# Side chains at the interface of a minibinder and glutathione S-transferase T2

The target, the GST N-terminal domain of Arabidopsis thaliana glutathione S-transferase T2: MKLKVYADRMSQPSRAVLIFCKVNEIQFDEILISLGKRQQLSPEFKEINPMGKVPAIVDGRLKLFESHAILIYLSSAYASVV

The starting design, a 64-residue minibinder: QENLSPREIASGARVLAAFSDELDDDRVRSIGANAKFRRVFERLAERGDEASKKFLARIERVTQ

Backbone model:
Amino acid sequence: MKLKVYADRMSQPSRAVLIFCKVNEIQFDEILISLGKRQQLSPEFKEINPMGKVPAIVDGRLKLFESHAILIYLSSAYASVV
Amino acid sequence: QENLSPREIASGARVLAAFSDELDDDRVRSIGANAKFRRVFERLAERGDEASKKFLARIERVTQ
Repeated sequence: MKLKVYADRMSQPSRAVLIFCKVNEIQFDEILISLGKRQQLSPEFKEINPMGKVPAIVDGRLKLFESHAILIYLSSAYASVV
Repeated sequence: QENLSPREIASGARVLAAFSDELDDDRVRSIGANAKFRRVFERLAERGDEASKKFLARIERVTQ
């Protein structure tokens, strides 16, 4: 299963998660959720994050949101990834 | 590099604990091995956070 990061680079919390993944060489798919087009309110994204906010991740069965929770998760679960 | 304040770490930890049923044992073991985060969950549990109490119990089960 591949890590998916739902983000909009206009969002500072989204950038924090994207940068963390890139700096730590965590493999992921970036999926744009355009805030300008209100895509965070779509039924499809609400299944991932009912609060309708970015960033959010999907990692296997885990659907997790809130940038600080995401960073704690990634730093612990992927810290030793090469 | 993102540096999180103690308040931000506690907020994130509460959310992560609330989603802990979605984590497999390997992920729980990795999180529980981080002493700094483990202490955060312990402090949250002492203050009455039910999700953190359940998560700590799971950490203990998977790290035997």

The site combined a helical stretch of the target, from H68 to Y78, with neighbouring strand and loop residues from D59 to E66. The binder's first helix lay across both parts, its second met the region around target Y73 and S76, and its third reached target I72 and S76.

All structures and binding effects described here came from computational models and their evaluation, and none was measured. Each mutant was compared with its parent, the best design up to that point.

## Facing the target helix

The first mutant changed G to T at position 12, in the binder's first helix, where glycine only grazed target E66, H68, A69 and I72. The substitution was predicted to be damaging. The mutant could not be placed reliably on the target, possibly because the helices approached too closely here to admit a branched side chain.

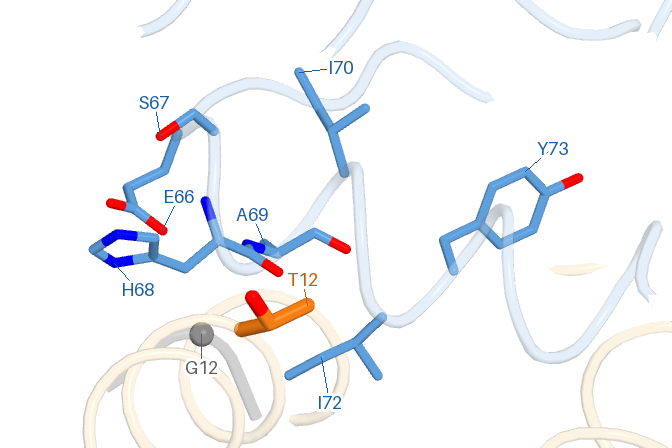
G to T at position 12, overlaid on the parent's pose, with the old residue gray, the new one orange and target residues, including E66, H68, A69 and I72, blue. Throughout, dashed lines are the polar contacts of just the one model drawn; the text goes by what most predictions agree on, which may be fewer bonds.

In the third helix, F to I at position 37 replaced a ring that rested against target I72 and S76. Predicted affinity increased, and this mutant became the parent. Isoleucine kept both partners, while binder I31 gained contact with target Y73, binder N34 reached target S76, and binder R27 lost target A77. The smaller hydrophobic side chain may have let its neighbours settle closer.

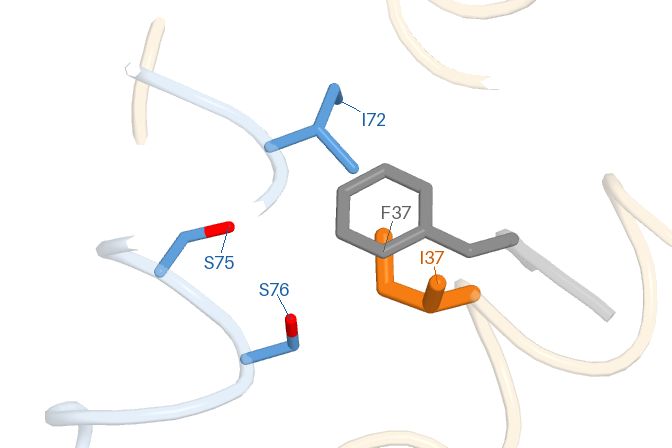
F to I at position 37, beside target I72, S75 and S76.

The substitution of I to Q at position 31 altered a second-helix residue that lay against target Y73 and S76. It was predicted to be strongly deleterious, and modelling gave no dependable binding arrangement. Glutamine probably brought a polar amide into a place suited to nonpolar packing.

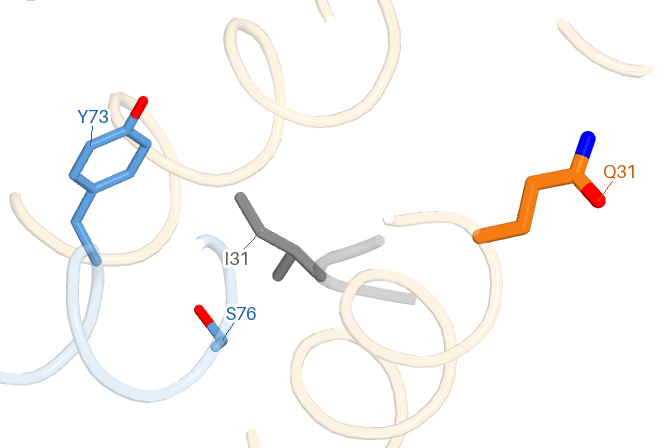
I to Q at position 31, overlaid on the parent's pose, with target Y73 and S76.

Next came A to P at position 35, a third-helix residue with no persistent target contact. Predicted affinity decreased. Proline made no lasting contact either, but binder N34 lost target S76 while binder R27 regained target A77. Because proline restricts the backbone, it may have shifted the adjoining loop.

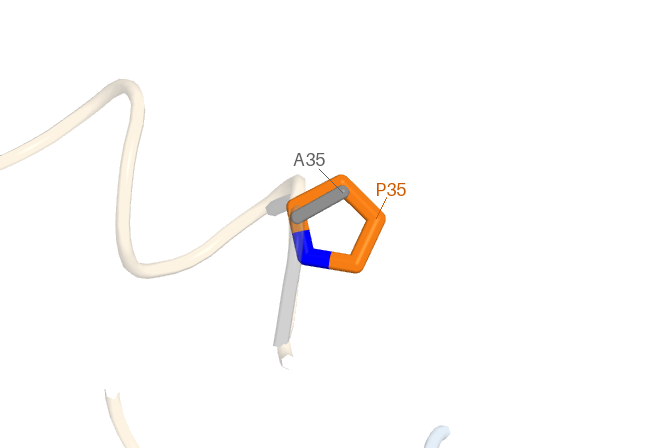
A to P at position 35, with no target residue near enough to show.

Back in the first helix, E to L at position 8 replaced a glutamate that leaned on target H68. This was predicted to be severely damaging, and no trustworthy pose emerged. The histidine may have favored a polar neighbour, although the parent's packing contact alone did not explain so large a loss.

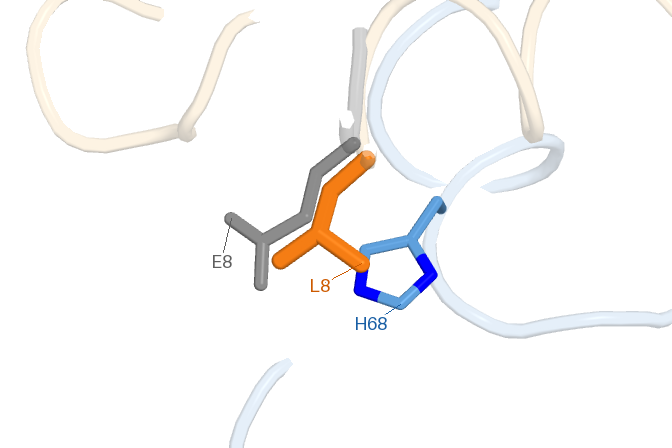
E to L at position 8, beside target H68.

## The flanks of the site

The substitution of R to Q at position 27 concerned the second helix, where arginine formed a salt bridge with target D59, hydrogen-bonded to Y73 and Y78, and packed against Y78. It was predicted to be deleterious. Glutamine hydrogen-bonded to Y73 and the backbone of D59 and lay against Y73. Being shorter and uncharged, it apparently could not make up for the lost salt bridge and Y78 contacts.

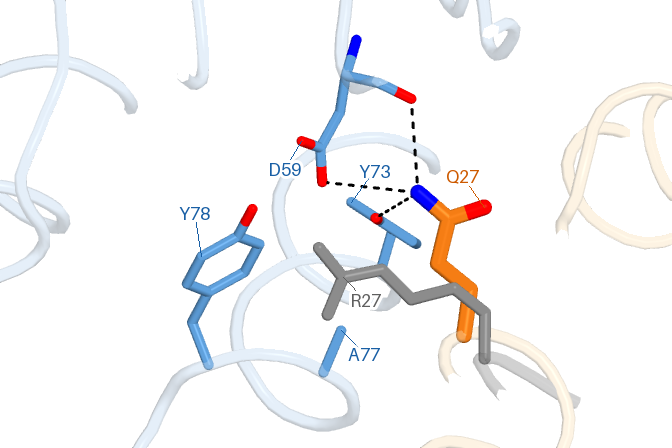
R to Q at position 27, among target D59, Y73, A77 and Y78.

Near the binder's N terminus, E to L at position 2 replaced a glutamate that had touched target L71 in the starting design but had no stable partner in the parent. The change was predicted to be advantageous and was carried forward. Leucine nestled against target F20, L71, I72 and S75, probably covering a largely hydrophobic patch that a charged side chain suited poorly.

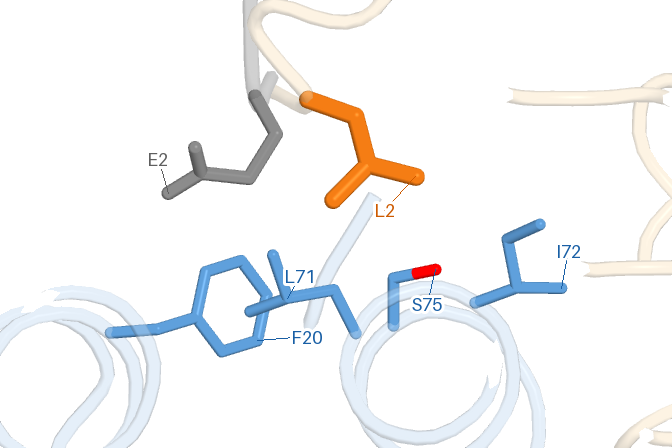
E to L at position 2, with target F20, L71, I72 and S75.

The mutant with D to E at position 26 lengthened a second-helix side chain that had no consistent target contact. It was predicted to be neutral, so the parent stayed. Although binder L16 picked up target L64, glutamate found no partner, as might be expected of a conservative change outside the interface.

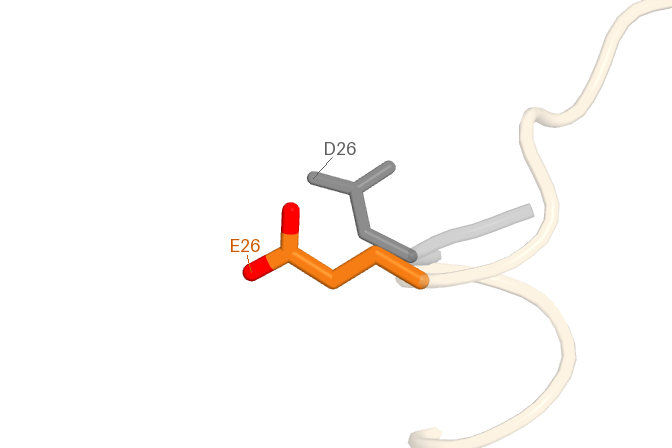
D to E at position 26, with no target residue within drawing range.

## Around target S76 and A77

One helical turn along, S to E at position 30 replaced a serine that sat against target A77. Predicted affinity decreased sharply. Glutamate only brushed target S76 and A77, and binder I31 lost its contact with A77, though binder L16 gained target L64. Backbone carbonyls near the C-terminal end of a helix carry partial negative charge, so this part of the target may have repelled the carboxylate.

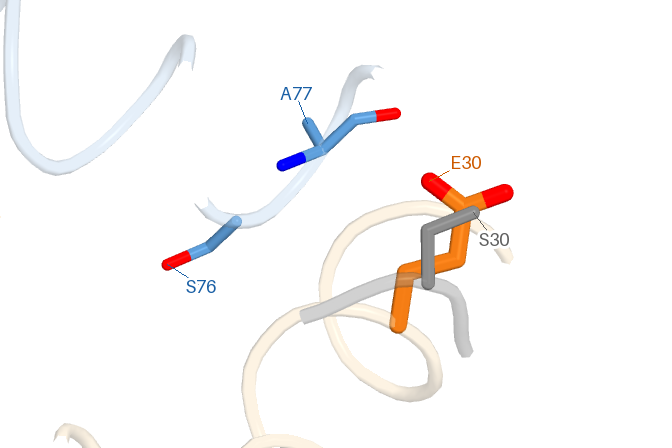
S to E at position 30, beside target S76 and A77.

With I to N at position 37, the isoleucine packed against target I72 and S76 gave way to a polar residue of similar size. This was predicted to be highly deleterious. Asparagine hydrogen-bonded to S76 but lost the packing, and binder S30, I31 and N34 lost contacts around target S76 and A77, despite gains at binder L16 and R27. Taken with the phenylalanine comparison, this suggested that the position needed a compact, nonpolar side chain.

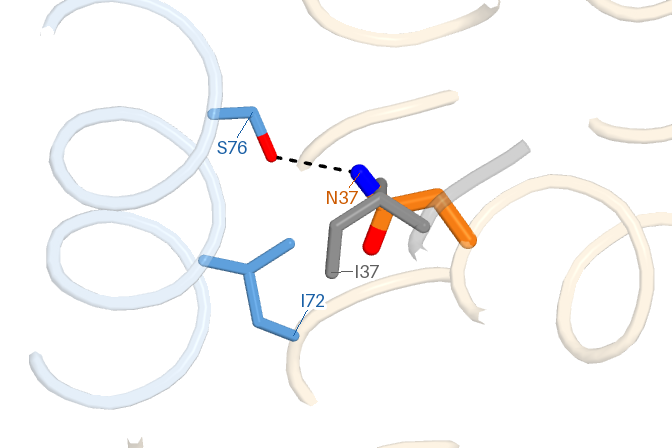
I to N at position 37, with target I72 and S76.

The serine touching target A77 was changed again, this time S to R at position 30. The substitution was predicted to be beneficial, and the mutant became the parent. Arginine preserved the packing and added a hydrogen bond to the backbone of A77. A positive hydrogen-bond donor plausibly suited the same helix end that had disfavored glutamate.

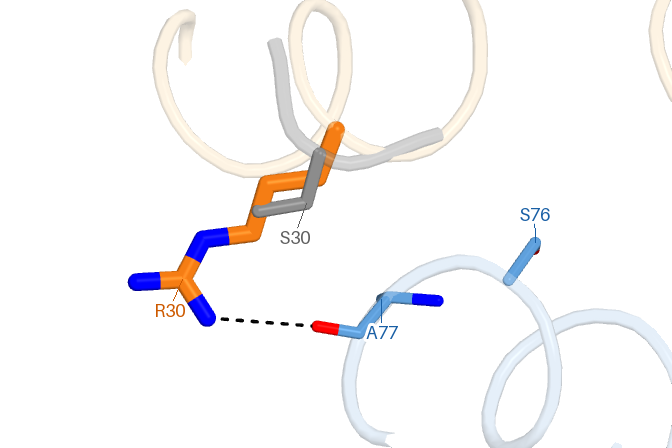
S to R at position 30, beside target S76 and A77.

## The binder's first helix and N terminus

The substitution of L to I at position 16 moved the branch point of a side chain that contacted target Y73. Predicted affinity decreased. Isoleucine touched target A69, I72 and Y73, and binder L4 and I9 also reached I72. However, binder F19 lost target L64, binder R27 lost its packing against Y73, and binder R30 lost its hydrogen bond to A77. Branching nearer the backbone may have shifted the binder, adding some contacts at the expense of more useful ones.

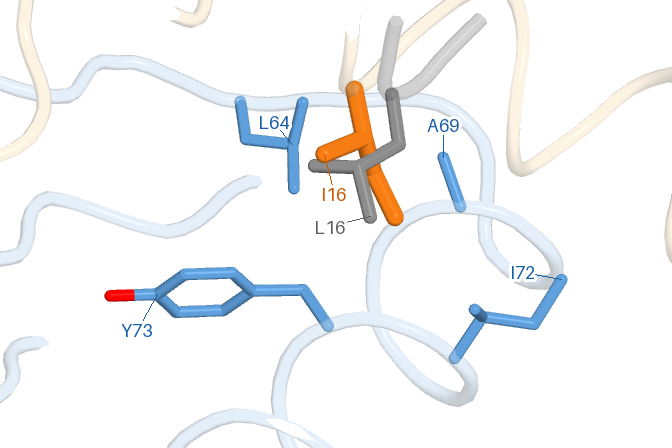
L to I at position 16, among target L64, A69, I72 and Y73.

Farther along that helix, F to L at position 19 replaced a ring lying against target L64 and F65. The change was predicted to be tolerated, with no clear gain, and was not kept. Leucine held both contacts, binder L16 gained target L64, and binder E22 traded target L62 for packing and a salt bridge with target R61. The aromatic ring thus appeared dispensable.

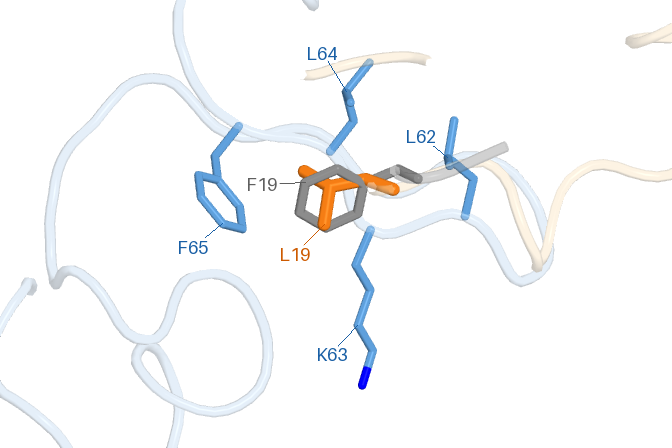
F to L at position 19, with target L62, K63, L64 and F65.

At the tip of the chain, Q to L at position 1 altered a residue in only glancing contact with target F20. It was predicted to be damaging. Leucine merely skimmed target F20 and N24, and these contacts offered no clear explanation.

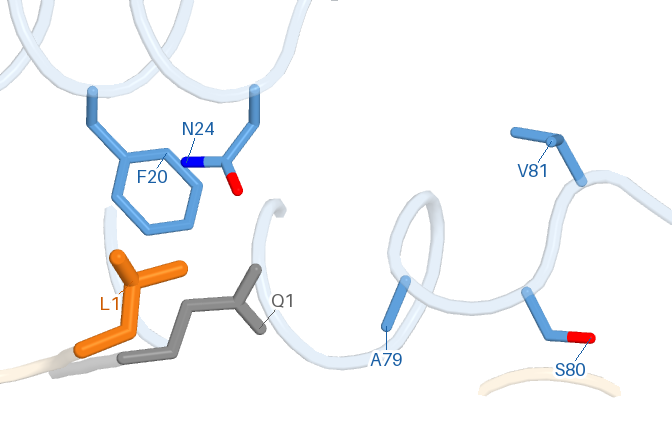
Q to L at position 1, near target F20, N24, A79, S80 and V81.

## Along the target strands

Another mutant, F to R at position 19, again replaced the phenylalanine that met target L64 and F65. Predicted affinity increased, making this the new parent. Arginine lost F65 but stayed against L64 and hydrogen-bonded to the backbone of target K63. Binder E22 also bonded to that backbone, and binder L16 gained target L64. Arginine's hydrocarbon stem probably supplied packing while its tip made a bond that neither phenylalanine nor leucine could offer.

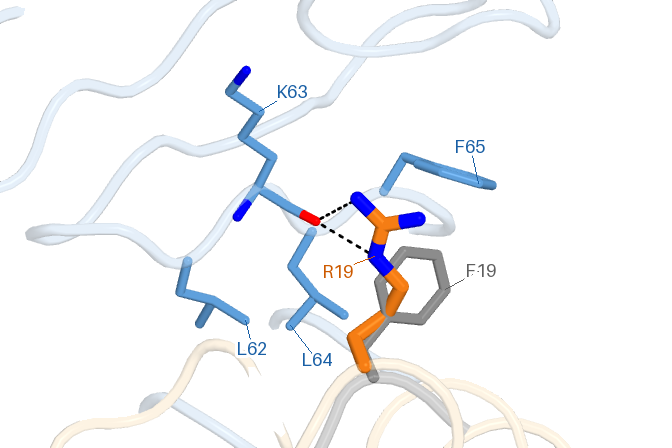
F to R at position 19, with target L62, K63, L64 and F65.

The substitution of R to G at position 27 removed the side chain that paired with target D59 and both bonded to and packed against Y73 and Y78. It was predicted to be deleterious. Glycine held no lasting target contact and may also have loosened the second helix. As with glutamine, the result pointed to the value of arginine's reach and charge.

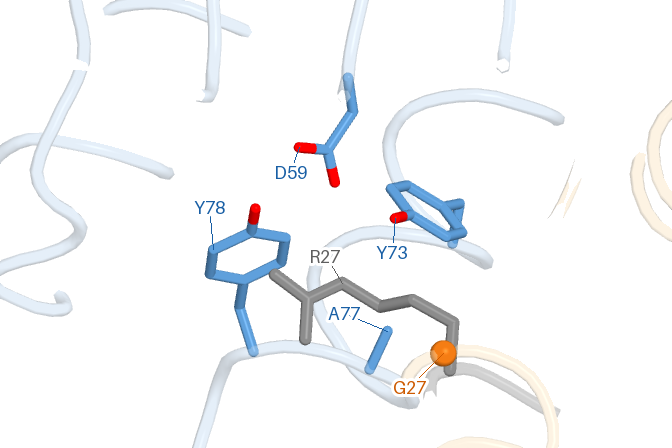
R to G at position 27, among target D59, Y73, A77 and Y78.

In the first helix, D to E at position 21 changed a residue whose backbone hydrogen-bonded to target R61. This was predicted to be neutral, and the parent was retained. The bond persisted, presumably because it did not depend on the side chain, although binder R30 lost its hydrogen bond to target A77.

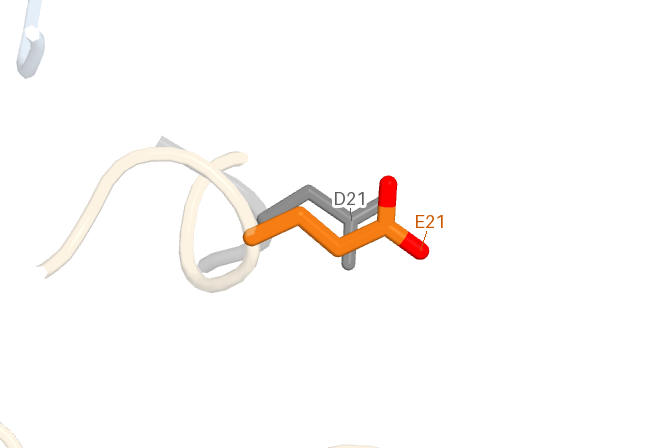
D to E at position 21, with no target residue drawn.

## The assembled interface

The best design carried E to L at position 2, F to R at position 19, S to R at position 30 and F to I at position 37. Its predicted affinity was far higher than that of the starting design, and its interface was modelled with confidence.

Its sequence: QLNLSPREIASGARVLAARSDELDDDRVRRIGANAKIRRVFERLAERGDEASKKFLARIERVTQ

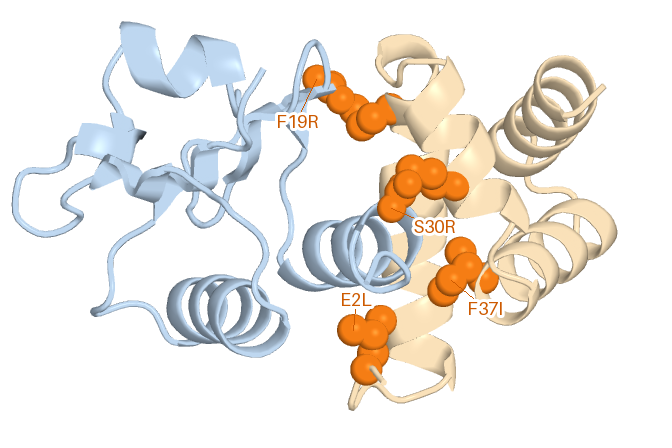
The whole final complex, with the target pale blue, the binder pale orange and the side chains that differ from the start as orange spheres.

Against the target helix, the predictions favored hydrophobic side chains of particular shapes: leucine at binder position 2 for the patch around target F20 and L71, leucine over isoleucine at 16, and isoleucine at 31 and 37. Around that core they favored arginine, at binder position 27 for target D59, Y73 and Y78, and at 19 and 30 for the backbones of target K63 and A77, respectively.

They also favored keeping binder Q1, E8 and G12, while either acidic residue served at positions 21 and 26. The changes to avoid, according to the predictions, were polar amides at 31 and 37, glutamate at 30, proline at 35, and a shorter, uncharged residue at 27.